Client: The target is a TIGR04076 family protein from Eubacteriales.

Target sequence: MKNVKIIVLRKGFYPDLIREHLTEPPEECVCDFFREGDQFLYTGGAEMPAGFCPWAWIDLYRSVSALSCGASYTPWQRREGVNVVCCTDGLRPVTFLLEAQ

Starting antibody Fv, numbered sequentially along each chain: VH: EVQLQESGPSLVKPSQTLSLTCSVTGDDVAYNFWSWIRKFPGNKLEYMGYIGESGGAYYHPSLKSRISITRDTSKNQYYLQLNSVTTEDTATYYCASFIDYVWGAGTTVTVSS VL: DIVLTQSPATLSVTPGDSVSLSCRASQSVELFLHWYQQKSHESPRLLIKYANIRESGIPSRFSGSGSGTDFTLSINSVETEDFGMYFCQQDYQRPYTFGGGTKLEIK

Predicted structure:
């Protein structure tokens, strides 16, 4: 089992979808839980890393677990042990870089 | 293989602006995160900040009023600007890959009249 | 700010000795503790990441252990090429900080 690094890579914002589907625009254009460059380390046991968002963890866990067990996405991904995933907030998604250590 | 190289003046007068360039090869500065770190005389290291994938930057709180980290993706370079320098800013300045923990060779800057 | 305290400040050894370098954090950094080597006139080189993961290309005589606040870098059978400065760094909490360093020198 390998540890998996999780890095907040980008924070997204879809103004057209927000305008169409929300009754009021949010105060923050992007997710305010994470800061780009935040780092987290999964060390096993299906345990969410300290300080992580529980909602994003639900979305990420299967990808994190797969990488910890040696999943490979090459040649689709350029590097072994890497995947890029996002949370399921369709309006203000957060994109994460996952890397097996 | 990512390689980083700092360039800029070796001597800056007090109250002036220190400007340094980091040239990156083997990776694209438009992506991921890129840092500046300095080492003072006496071997004390300070993490100055980084520029992120979206172009936003993080700065050490003690430097926030006078530091700027920017990039030029067409040149594959990123930059440090430090305003109103004093002799206490005399240090070896390193650029570094945030994700890979790879450092440039370093450039020594002396702040002196 | 999280303060990293390295000890000893200087360690004089004979090649072939085994040594341990300490890094203590003022509060938990979990596993977000990294070790660098910096030889004279060179840039720092990453040795160990996340407390115990040896970086690719680093000799197996280097190992790391610890979590939370107490961390150790071990060098089994020191070689002449190992002398220089050793720094620990945390990136658990901003601002990211470094230890004061341990100088490893040949007796």
């Amino acid at each position: 089992m390998k540890n998996v690094k999780i890095i907040v890579l980008r924070k997204g914002f879809y103004p057209d979808l927000i305008r169409e589907h929300l009754t009021e625009p949010p105060e923050e254009c992007v997710c305010d839980f994470f800061r780009e460059g935040d780092q987290f380390l999964y060390t096993g046991g299906a345990e969410m890393p300290a300080g992580f968002c529980p909602w994003a963890w639900i979305d990420l866990y299967r990808s994190v677990s797969a990488l910890s067990c040696g999943a490979s996405y090459t040649p689709w991904q350029r590097r072994e042990g890497v995947n890029v995933v996002c949370c399921t907030d369709g309006l203000r998604p957060v994109t994460f870089l996952l890397e097996a250590q | 293989e990512v390689q980083l190289q700092e360039s800029g003046p070796s001597l800056v007068k007090p109250s002036q602006t220190l400007s340094l360039t980091c040239s990156v090869t083997g990776d694209d500065v438009a992506y991921n995160f890129w840092s500046w770190i300095r080492k003072f005389p006496g071997n004390k290291l300070e993490y100055m900040g980084y520029i992120g994938e979206s172009g936003g930057a993080y700065y050490h709180p003690s430097l926030k009023s006078r530091i700027s980290i920017t990039r030029d993706t067409s040149k594959n370079q990123y930059y440090l600007q430090l305003n109103s320098v004093t002799t206490e800013d005399t240090a070896t300045y390193y650029c570094a890959s945030f994700i890979d923990y790879v450092w440039g060779a370093g450039t020594t800057v002396t702040v002196s009249s | 700010d999280i303060v990293l305290t390295q000890s000893p400040a200087t360690l004089s050894v004979t090649p072939g000795d085994s040594v341990s370098l300490s890094c203590r954090a003022s509060q938990s950094v979990e596993l977000f503790l990294h070790w660098y080597q910096q030889k004279s006139h060179e840039s720092p080189r990453l040795l160990i990441k996340y407390a115990n993961i040896r970086e690719s290309g680093i000799p197996s005589r280097f190992s790391g252990s610890g979590s939370g606040t107490d961390f150790t870098l071990s060098i089994n059978s020191v070689e002449t090429e190992d002398f220089g400065m050793y720094f620990c760094q945390q990136d658990y909490q901003r601002p990211y900080t470094f230890g004061g360093g341990t100088k490893l020198e040949i007796k």

Consultant: None of these binders has been made or tested, so every structure and binding effect is a prediction.

Client: If light p.Tyr50Trp + light p.Asp91Ile were adopted, would the pair be worth keeping for binding?

Consultant: No, predicted binding declines. Light Tyr50 rests against target Lys5, Leu41 and Gln101, while light Asp91 hydrogen-bonds to target Gln39, which an isoleucine side chain cannot do. The variant has no reliable placement, so neither replacement can be singled out. The starting design remains the incumbent, our best so far.

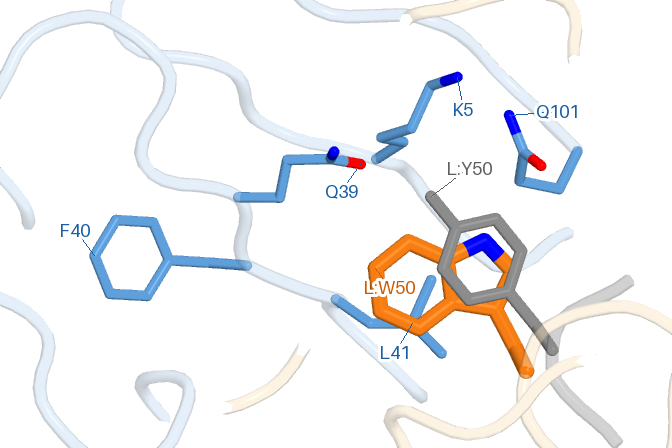
Light p.Tyr50Trp, with the old side chain gray, the new one orange, and target Lys5, Gln39, Leu41 and Gln101 blue. These views use one predicted model apiece and draw its polar contacts as dashes; the text goes by what most predictions agree on, which may be fewer bonds.

Client: Statement: heavy p.Gly52Thr + light p.Tyr92Lys would impair recognition of the target. True?

Consultant: Not true; predicted recognition improves, and both enter the incumbent. Heavy Gly52 has no lasting contact, whereas threonine lies against target Glu36 and hydrogen-bonds to it, although heavy Phe33 loses touch with that residue. Light position 92 makes no stable contact either way. A hydroxyl beside a carboxylate is a plausible benefit, but this step does not isolate it.

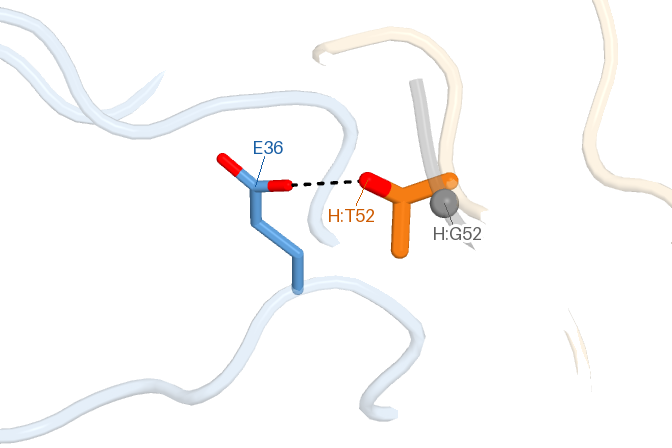
Heavy p.Gly52Thr beside target Glu36.

Client: How does heavy p.Ile99Thr + light p.Asp91Thr look for binding?

Consultant: Very poor; modelled binding deteriorates sharply. Heavy Ile99 touches target Ile7 and Leu97 and bonds through its backbone to target Lys5, while light Asp91 bonds to target Gln39. The variant's position is uncertain, so what either threonine preserves is unknown.

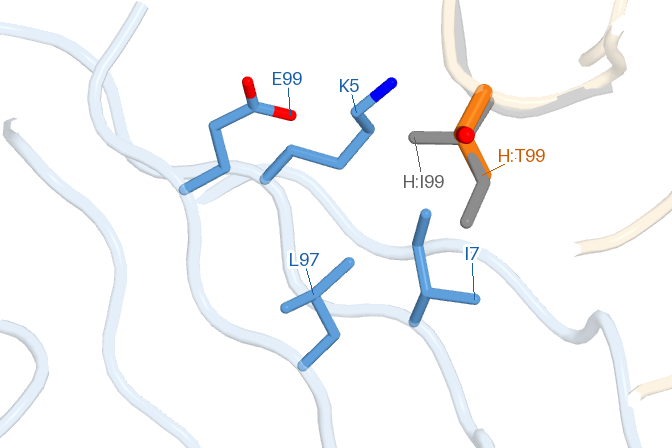
Heavy p.Ile99Thr overlaid on the earlier design's pose, with target Lys5, Ile7, Leu97 and Glu99.

Client: Would heavy p.Thr52Gln + heavy p.Tyr101Trp be worth keeping?

Consultant: No, predicted binding falls steeply, and no dependable complex emerges. Heavy Thr52 bonds to target Glu36, and heavy Tyr101 only grazes target Lys5 and Gln39. Both replacements are larger, so crowding is possible at either site.

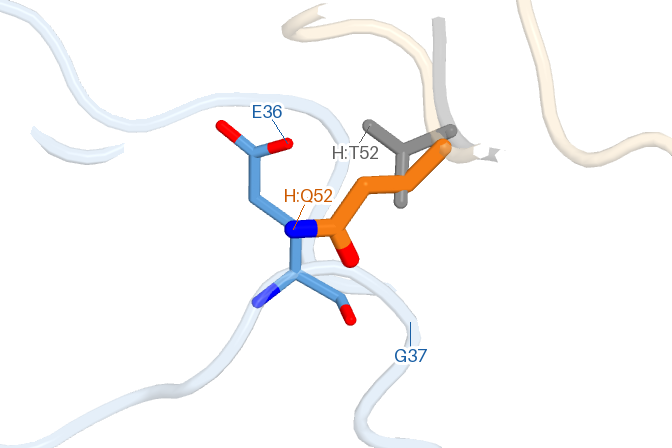
Heavy p.Thr52Gln overlaid on the earlier design's pose, with target Glu36 and Gly37.

Client: Statement: heavy p.Phe98Thr would impair recognition. True?

Consultant: True, predicted recognition suffers. The ring covers target Gly37 and Gln39, while threonine holds no consistent contact. Heavy Tyr50 also leaves target Gly37, though heavy Phe33 picks up target Ile7 and Glu36. With these neighbours, the lost packing seems to go uncompensated.

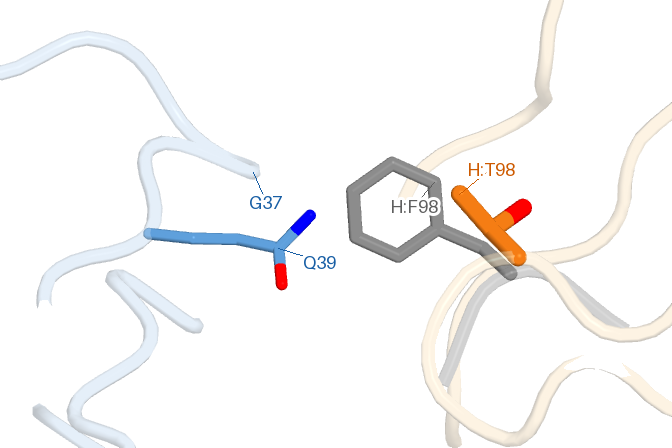
Heavy p.Phe98Thr with target Gly37 and Gln39.

Client: How does light p.Arg94Tyr look for binding?

Consultant: Poor; computed binding weakens. Light Arg94 lies against target Arg35, despite their like charges, and forms a salt bridge with target Asp38. Tyrosine keeps the packing but gives up the charge, suggesting that the bridge is worth more than relief from repulsion.

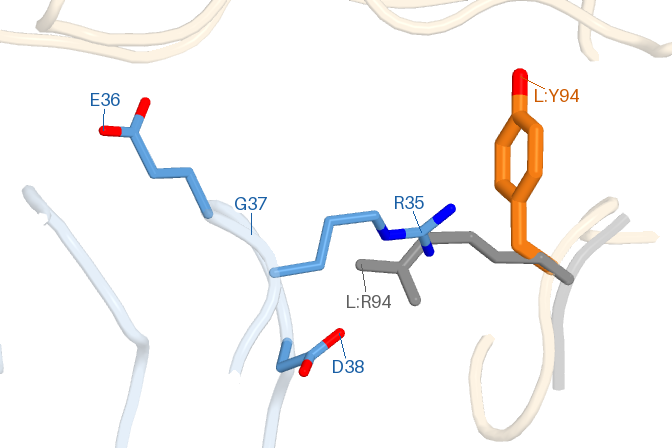
Light p.Arg94Tyr near target Arg35, Glu36 and Asp38.

Client: If light p.Tyr50Phe were adopted, would it be worth keeping?

Consultant: Yes, predicted binding improves, and it joins the incumbent. The ring still meets target Lys5, Leu41 and Gln101, but losing the hydroxyl removes a hydrogen bond that tyrosine makes to target Gln39 in this background. The contacts alone do not explain the gain; perhaps this spot suits a less polar ring.

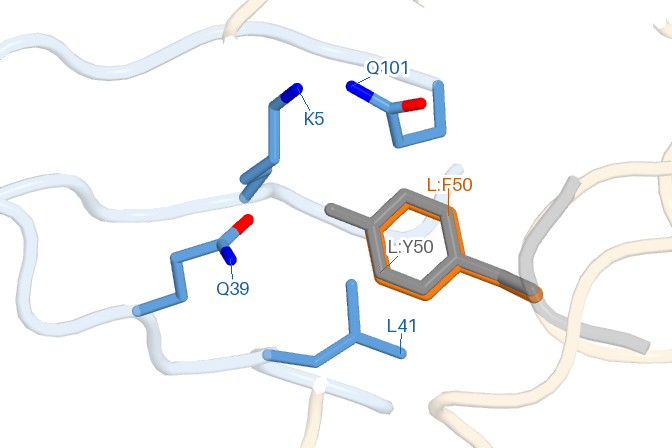
Light p.Tyr50Phe among target Lys5, Gln39, Leu41 and Gln101.

Client: Statement: light p.Glu30Met would impair recognition. True?

Consultant: True, and severely, according to the prediction. Light Glu30 merely brushes target Ala50, yet the methionine variant cannot be placed with confidence. A negative charge disappears, but so faint a contact does not account for the loss.

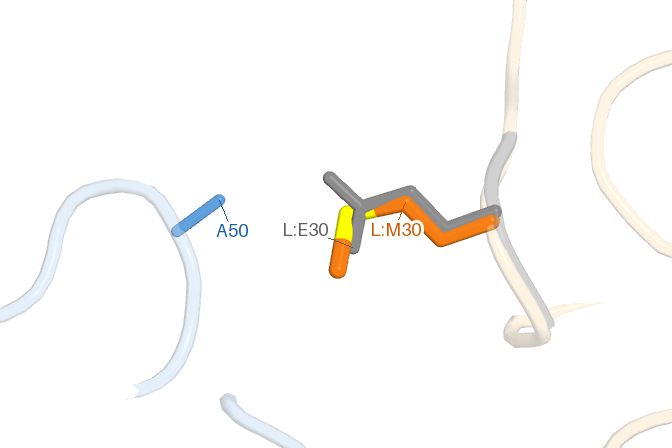
Light p.Glu30Met overlaid on the earlier design's pose, beside target Ala50.

Client: How does light p.Arg94Gly look?

Consultant: Very poor; expected binding drops greatly. Glycine surrenders both the bridge to target Asp38 and the packing against target Arg35, and light Ile53 loses contact with target Gln101. It may also loosen the binder's loop.

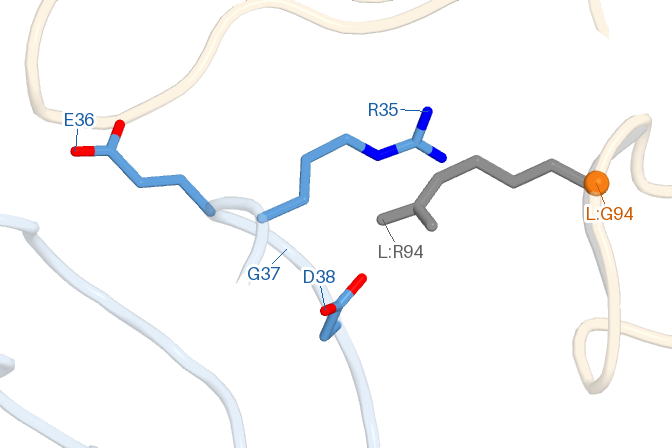
Light p.Arg94Gly with target Arg35, Glu36 and Asp38.

Client: Would heavy p.Glu53Ala + heavy p.Asp100Ser + heavy p.Tyr101Asp be worth adopting?

Consultant: No, predicted binding declines steeply, with no trustworthy arrangement. The replacements remove the charges behind the salt bridges from heavy Glu53 to target Arg10 and from heavy Asp100 to target Arg79. That may outweigh easing the repulsion between heavy Asp100 and target Glu99, though exchanging the lightly engaged heavy Tyr101 for an acid could also matter.

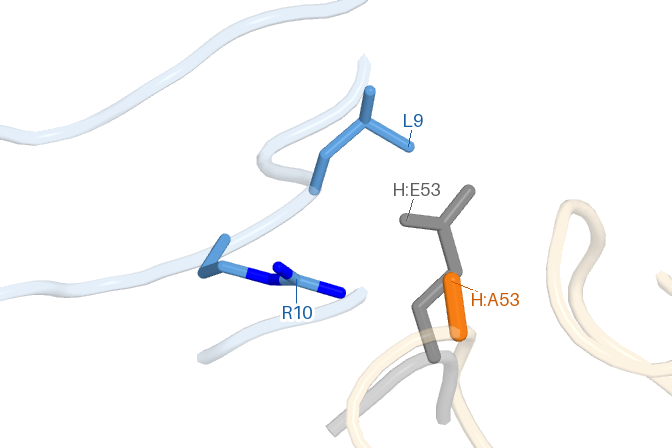
Heavy p.Glu53Ala beside target Leu9 and Arg10.

Client: Statement: heavy p.Phe33Leu + heavy p.Asp100Ala + light p.Phe32Val would impair recognition. True?

Consultant: True, modelled recognition is far worse, and the new contacts are unresolved. Heavy Phe33 sits on target Leu9 and Gly37, and light Phe32 spans target Gln39, Phe40 and Leu41. Smaller aliphatic groups may cover these strands poorly, and alanine cannot bridge to target Arg79, but the effects are inseparable.

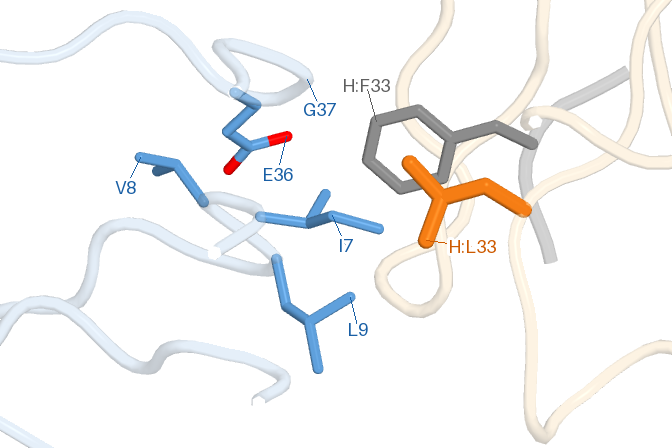
Heavy p.Phe33Leu with target Ile7, Leu9, Glu36 and Gly37.

Client: How does heavy p.Asp100Arg + light p.Leu31Phe + light p.Phe50Asn look for binding?

Consultant: Very poor; predicted binding deteriorates greatly. Heavy Arg100 meets target Arg79, putting like charges where a salt bridge was. Light Phe31 keeps leucine's contact with target Leu41, while light Asn50 trades ring packing for a hydrogen bond to target Lys5. The bonds from heavy Ile99 to target Lys5 and from light Lys49 to target Gln101 vanish. Repulsion and lost contacts could both contribute.

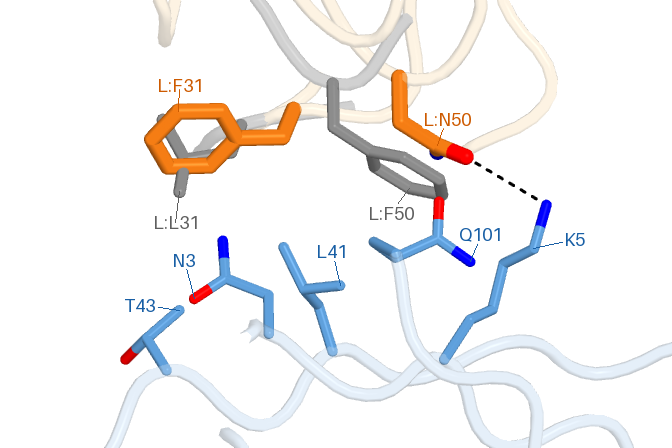
Light p.Phe50Asn + light p.Leu31Phe with target Asn3, Lys5, Leu41, Thr43 and Gln101.

Client: Would heavy p.Phe98Thr + heavy p.Ile99Thr + light p.Phe32Asn be worth keeping?

Consultant: Yes, predicted binding improves, and all three enter the incumbent. Heavy Thr98 only skims target Gln39. Heavy Thr99 retains the backbone bond to target Lys5 and contact with target Ile7, exchanging target Leu97 for Gln39. Light Asn32 swaps ring packing for a hydrogen bond to the backbone of target Gln39, and heavy Tyr101 now bonds to that residue too.

Elsewhere, heavy Phe33 gains target Ile7 and light Glu30 settles against target Ala50, while the bridge to target Arg79 and some packing on target Leu41 and Gln101 go. Heavy p.Phe98Thr is unfavorable alone, so context matters: together, the smaller polar groups may let hydrogen bonds form around target Gln39.

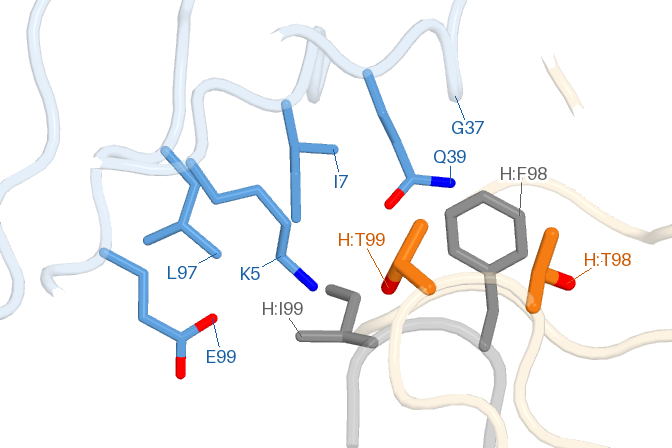
Heavy p.Ile99Thr + heavy p.Phe98Thr with target Lys5, Ile7, Gly37, Gln39 and Leu97.

Client: Statement: heavy p.Tyr50His + heavy p.Thr99Asp + light p.Lys49Thr would impair recognition. True?

Consultant: True, the predicted impairment is large. Heavy His50 loses tyrosine's bond to the backbone of target Glu36, and light Thr49 loses lysine's bond to target Gln101. Heavy Asp99 gains a salt bridge with target Lys5, but sheds packing and sits near the like-charged target Glu99. Light Asp91 also loses its bond to target Gln39. The new bridge apparently cannot repay all that.

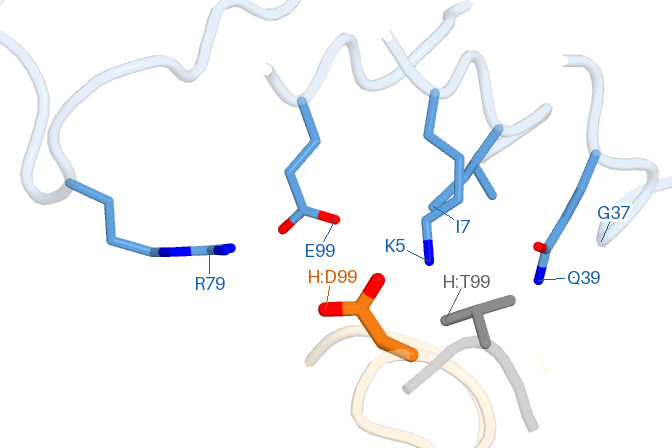
Heavy p.Thr99Asp with target Lys5, Ile7, Gln39 and Glu99.

Client: How does heavy p.Thr99Arg + light p.Glu30Ala + light p.Arg94Tyr look?

Consultant: Poor; computed binding deteriorates. Heavy Arg99 keeps the contacts with target Lys5 and Ile7 but brings positive charge near target Arg79. Light Ala30 scarcely reaches target Ala50. Light Tyr94 loses the bridge to target Asp38 and the incumbent's bond to the backbone of target Glu36. That replacement is unfavorable alone, though its share here is unknown.

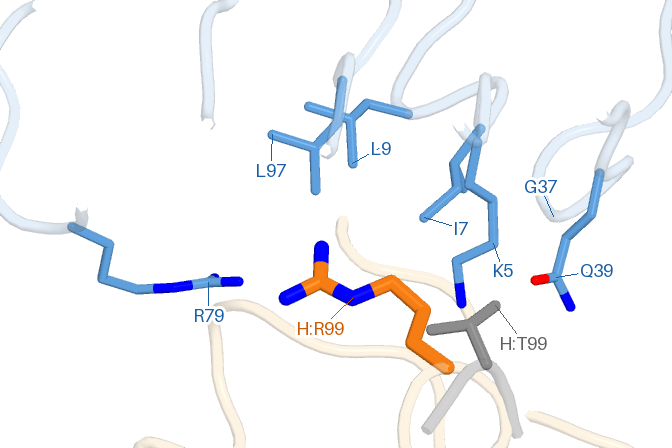
Heavy p.Thr99Arg with target Lys5, Ile7, Gln39 and Arg79.

Client: If heavy p.Thr52Leu + light p.Phe50Tyr + light p.Arg94Leu were adopted, would they be worth keeping?

Consultant: No, expected binding is much weaker, and the complex is ill defined. Leucine side chains cannot reproduce the polar links from heavy Thr52 to target Glu36 or from light Arg94 to target Asp38. Light Tyr50 also reverses an earlier gain beside target Lys5 and Leu41. Any of these may contribute.

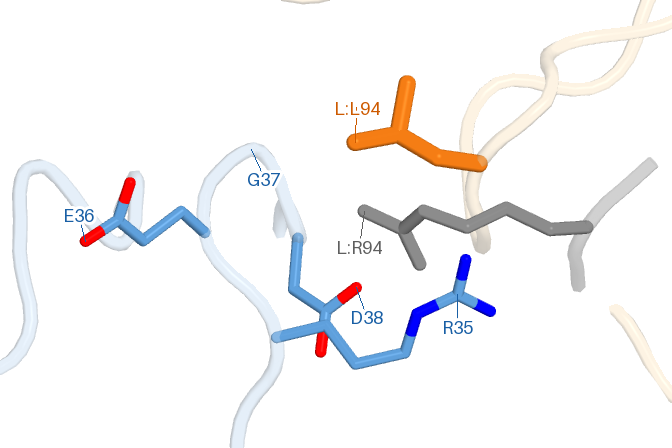
Light p.Arg94Leu near target Arg35, Glu36 and Asp38.

Client: Statement: light p.Phe50Val + light p.Arg94His would impair recognition. True?

Consultant: True, predicted recognition suffers badly, leaving no credible placement. Valine lacks the ring that lies against target Lys5 and Leu41. Histidine, shorter than arginine and mostly neutral, is probably a poor partner for target Asp38. This step cannot divide the cost between them.

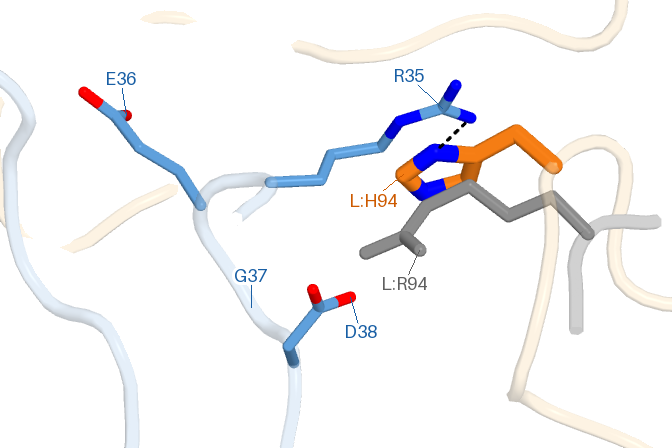
Light p.Arg94His beside target Arg35, Glu36 and Asp38.

Client: How does light p.Phe50Ala look for binding?

Consultant: Very poor; modelled binding falls sharply, and the incumbent stands. The variant's contacts are uncertain, but a methyl group presumably cannot replace the ring's broad surface against target Lys5 and Leu41.

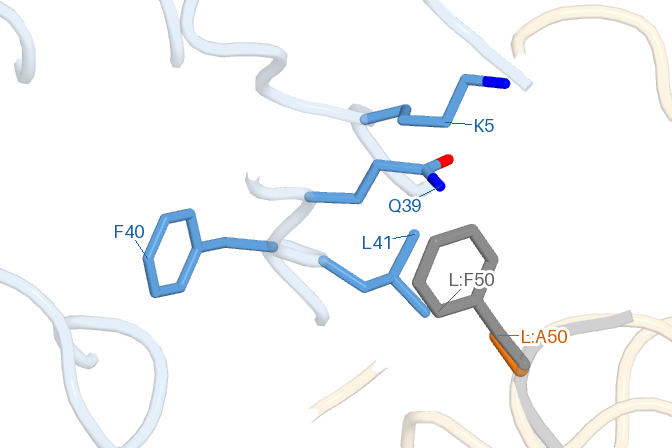
Light p.Phe50Ala overlaid on the earlier design's pose, with target Lys5, Gln39, Phe40 and Leu41.

Client: Which design is best overall?

Consultant: The incumbent carrying heavy p.Gly52Thr + heavy p.Phe98Thr + heavy p.Ile99Thr + light p.Phe32Asn + light p.Tyr50Phe + light p.Tyr92Lys. It is predicted to bind far better than the start, with a confidently modelled interface.

Its sequence: VH: EVQLQESGPSLVKPSQTLSLTCSVTGDDVAYNFWSWIRKFPGNKLEYMGYITESGGAYYHPSLKSRISITRDTSKNQYYLQLNSVTTEDTATYYCASTTDYVWGAGTTVTVSS VL: DIVLTQSPATLSVTPGDSVSLSCRASQSVELNLHWYQQKSHESPRLLIKFANIRESGIPSRFSGSGSGTDFTLSINSVETEDFGMYFCQQDKQRPYTFGGGTKLEIK

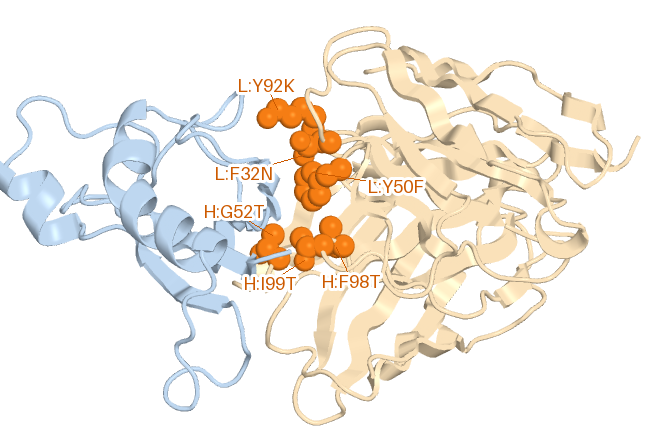
The whole final complex, with the target pale blue, the binder pale orange and side chains that differ from the start as orange spheres.

Client: What does this target want from a binder?

Consultant: The predictions favor phenylalanine at light 50, against target Lys5 and Leu41, and arginine at light 94, bridging to target Asp38. Single replacements support both, and also favor glutamate over methionine at light 30, for unclear reasons.

The other preferences rest on combined replacements and modelled contacts. Target Glu36 takes hydrogen bonds from heavy Tyr50, Thr52 and Ser54, while the ring of heavy Phe33 covers target Ile7 and Leu9, and heavy Glu53 pairs with target Arg10. Around target Gln39, the predictions favor small polar residues introduced together at heavy 98, heavy 99 and light 32, with hydrogen bonds from light Asn32, light Asp91 and heavy Tyr101. The backbone of heavy 99 holds target Lys5.

They disfavor shrinking the ring at light 50, removing the charge at light 94, or putting threonine at heavy 98 alone. More tentatively, they discourage placing like charges near target Arg79 or Glu99 from heavy positions 99 and 100, although the best design tolerates heavy Asp100.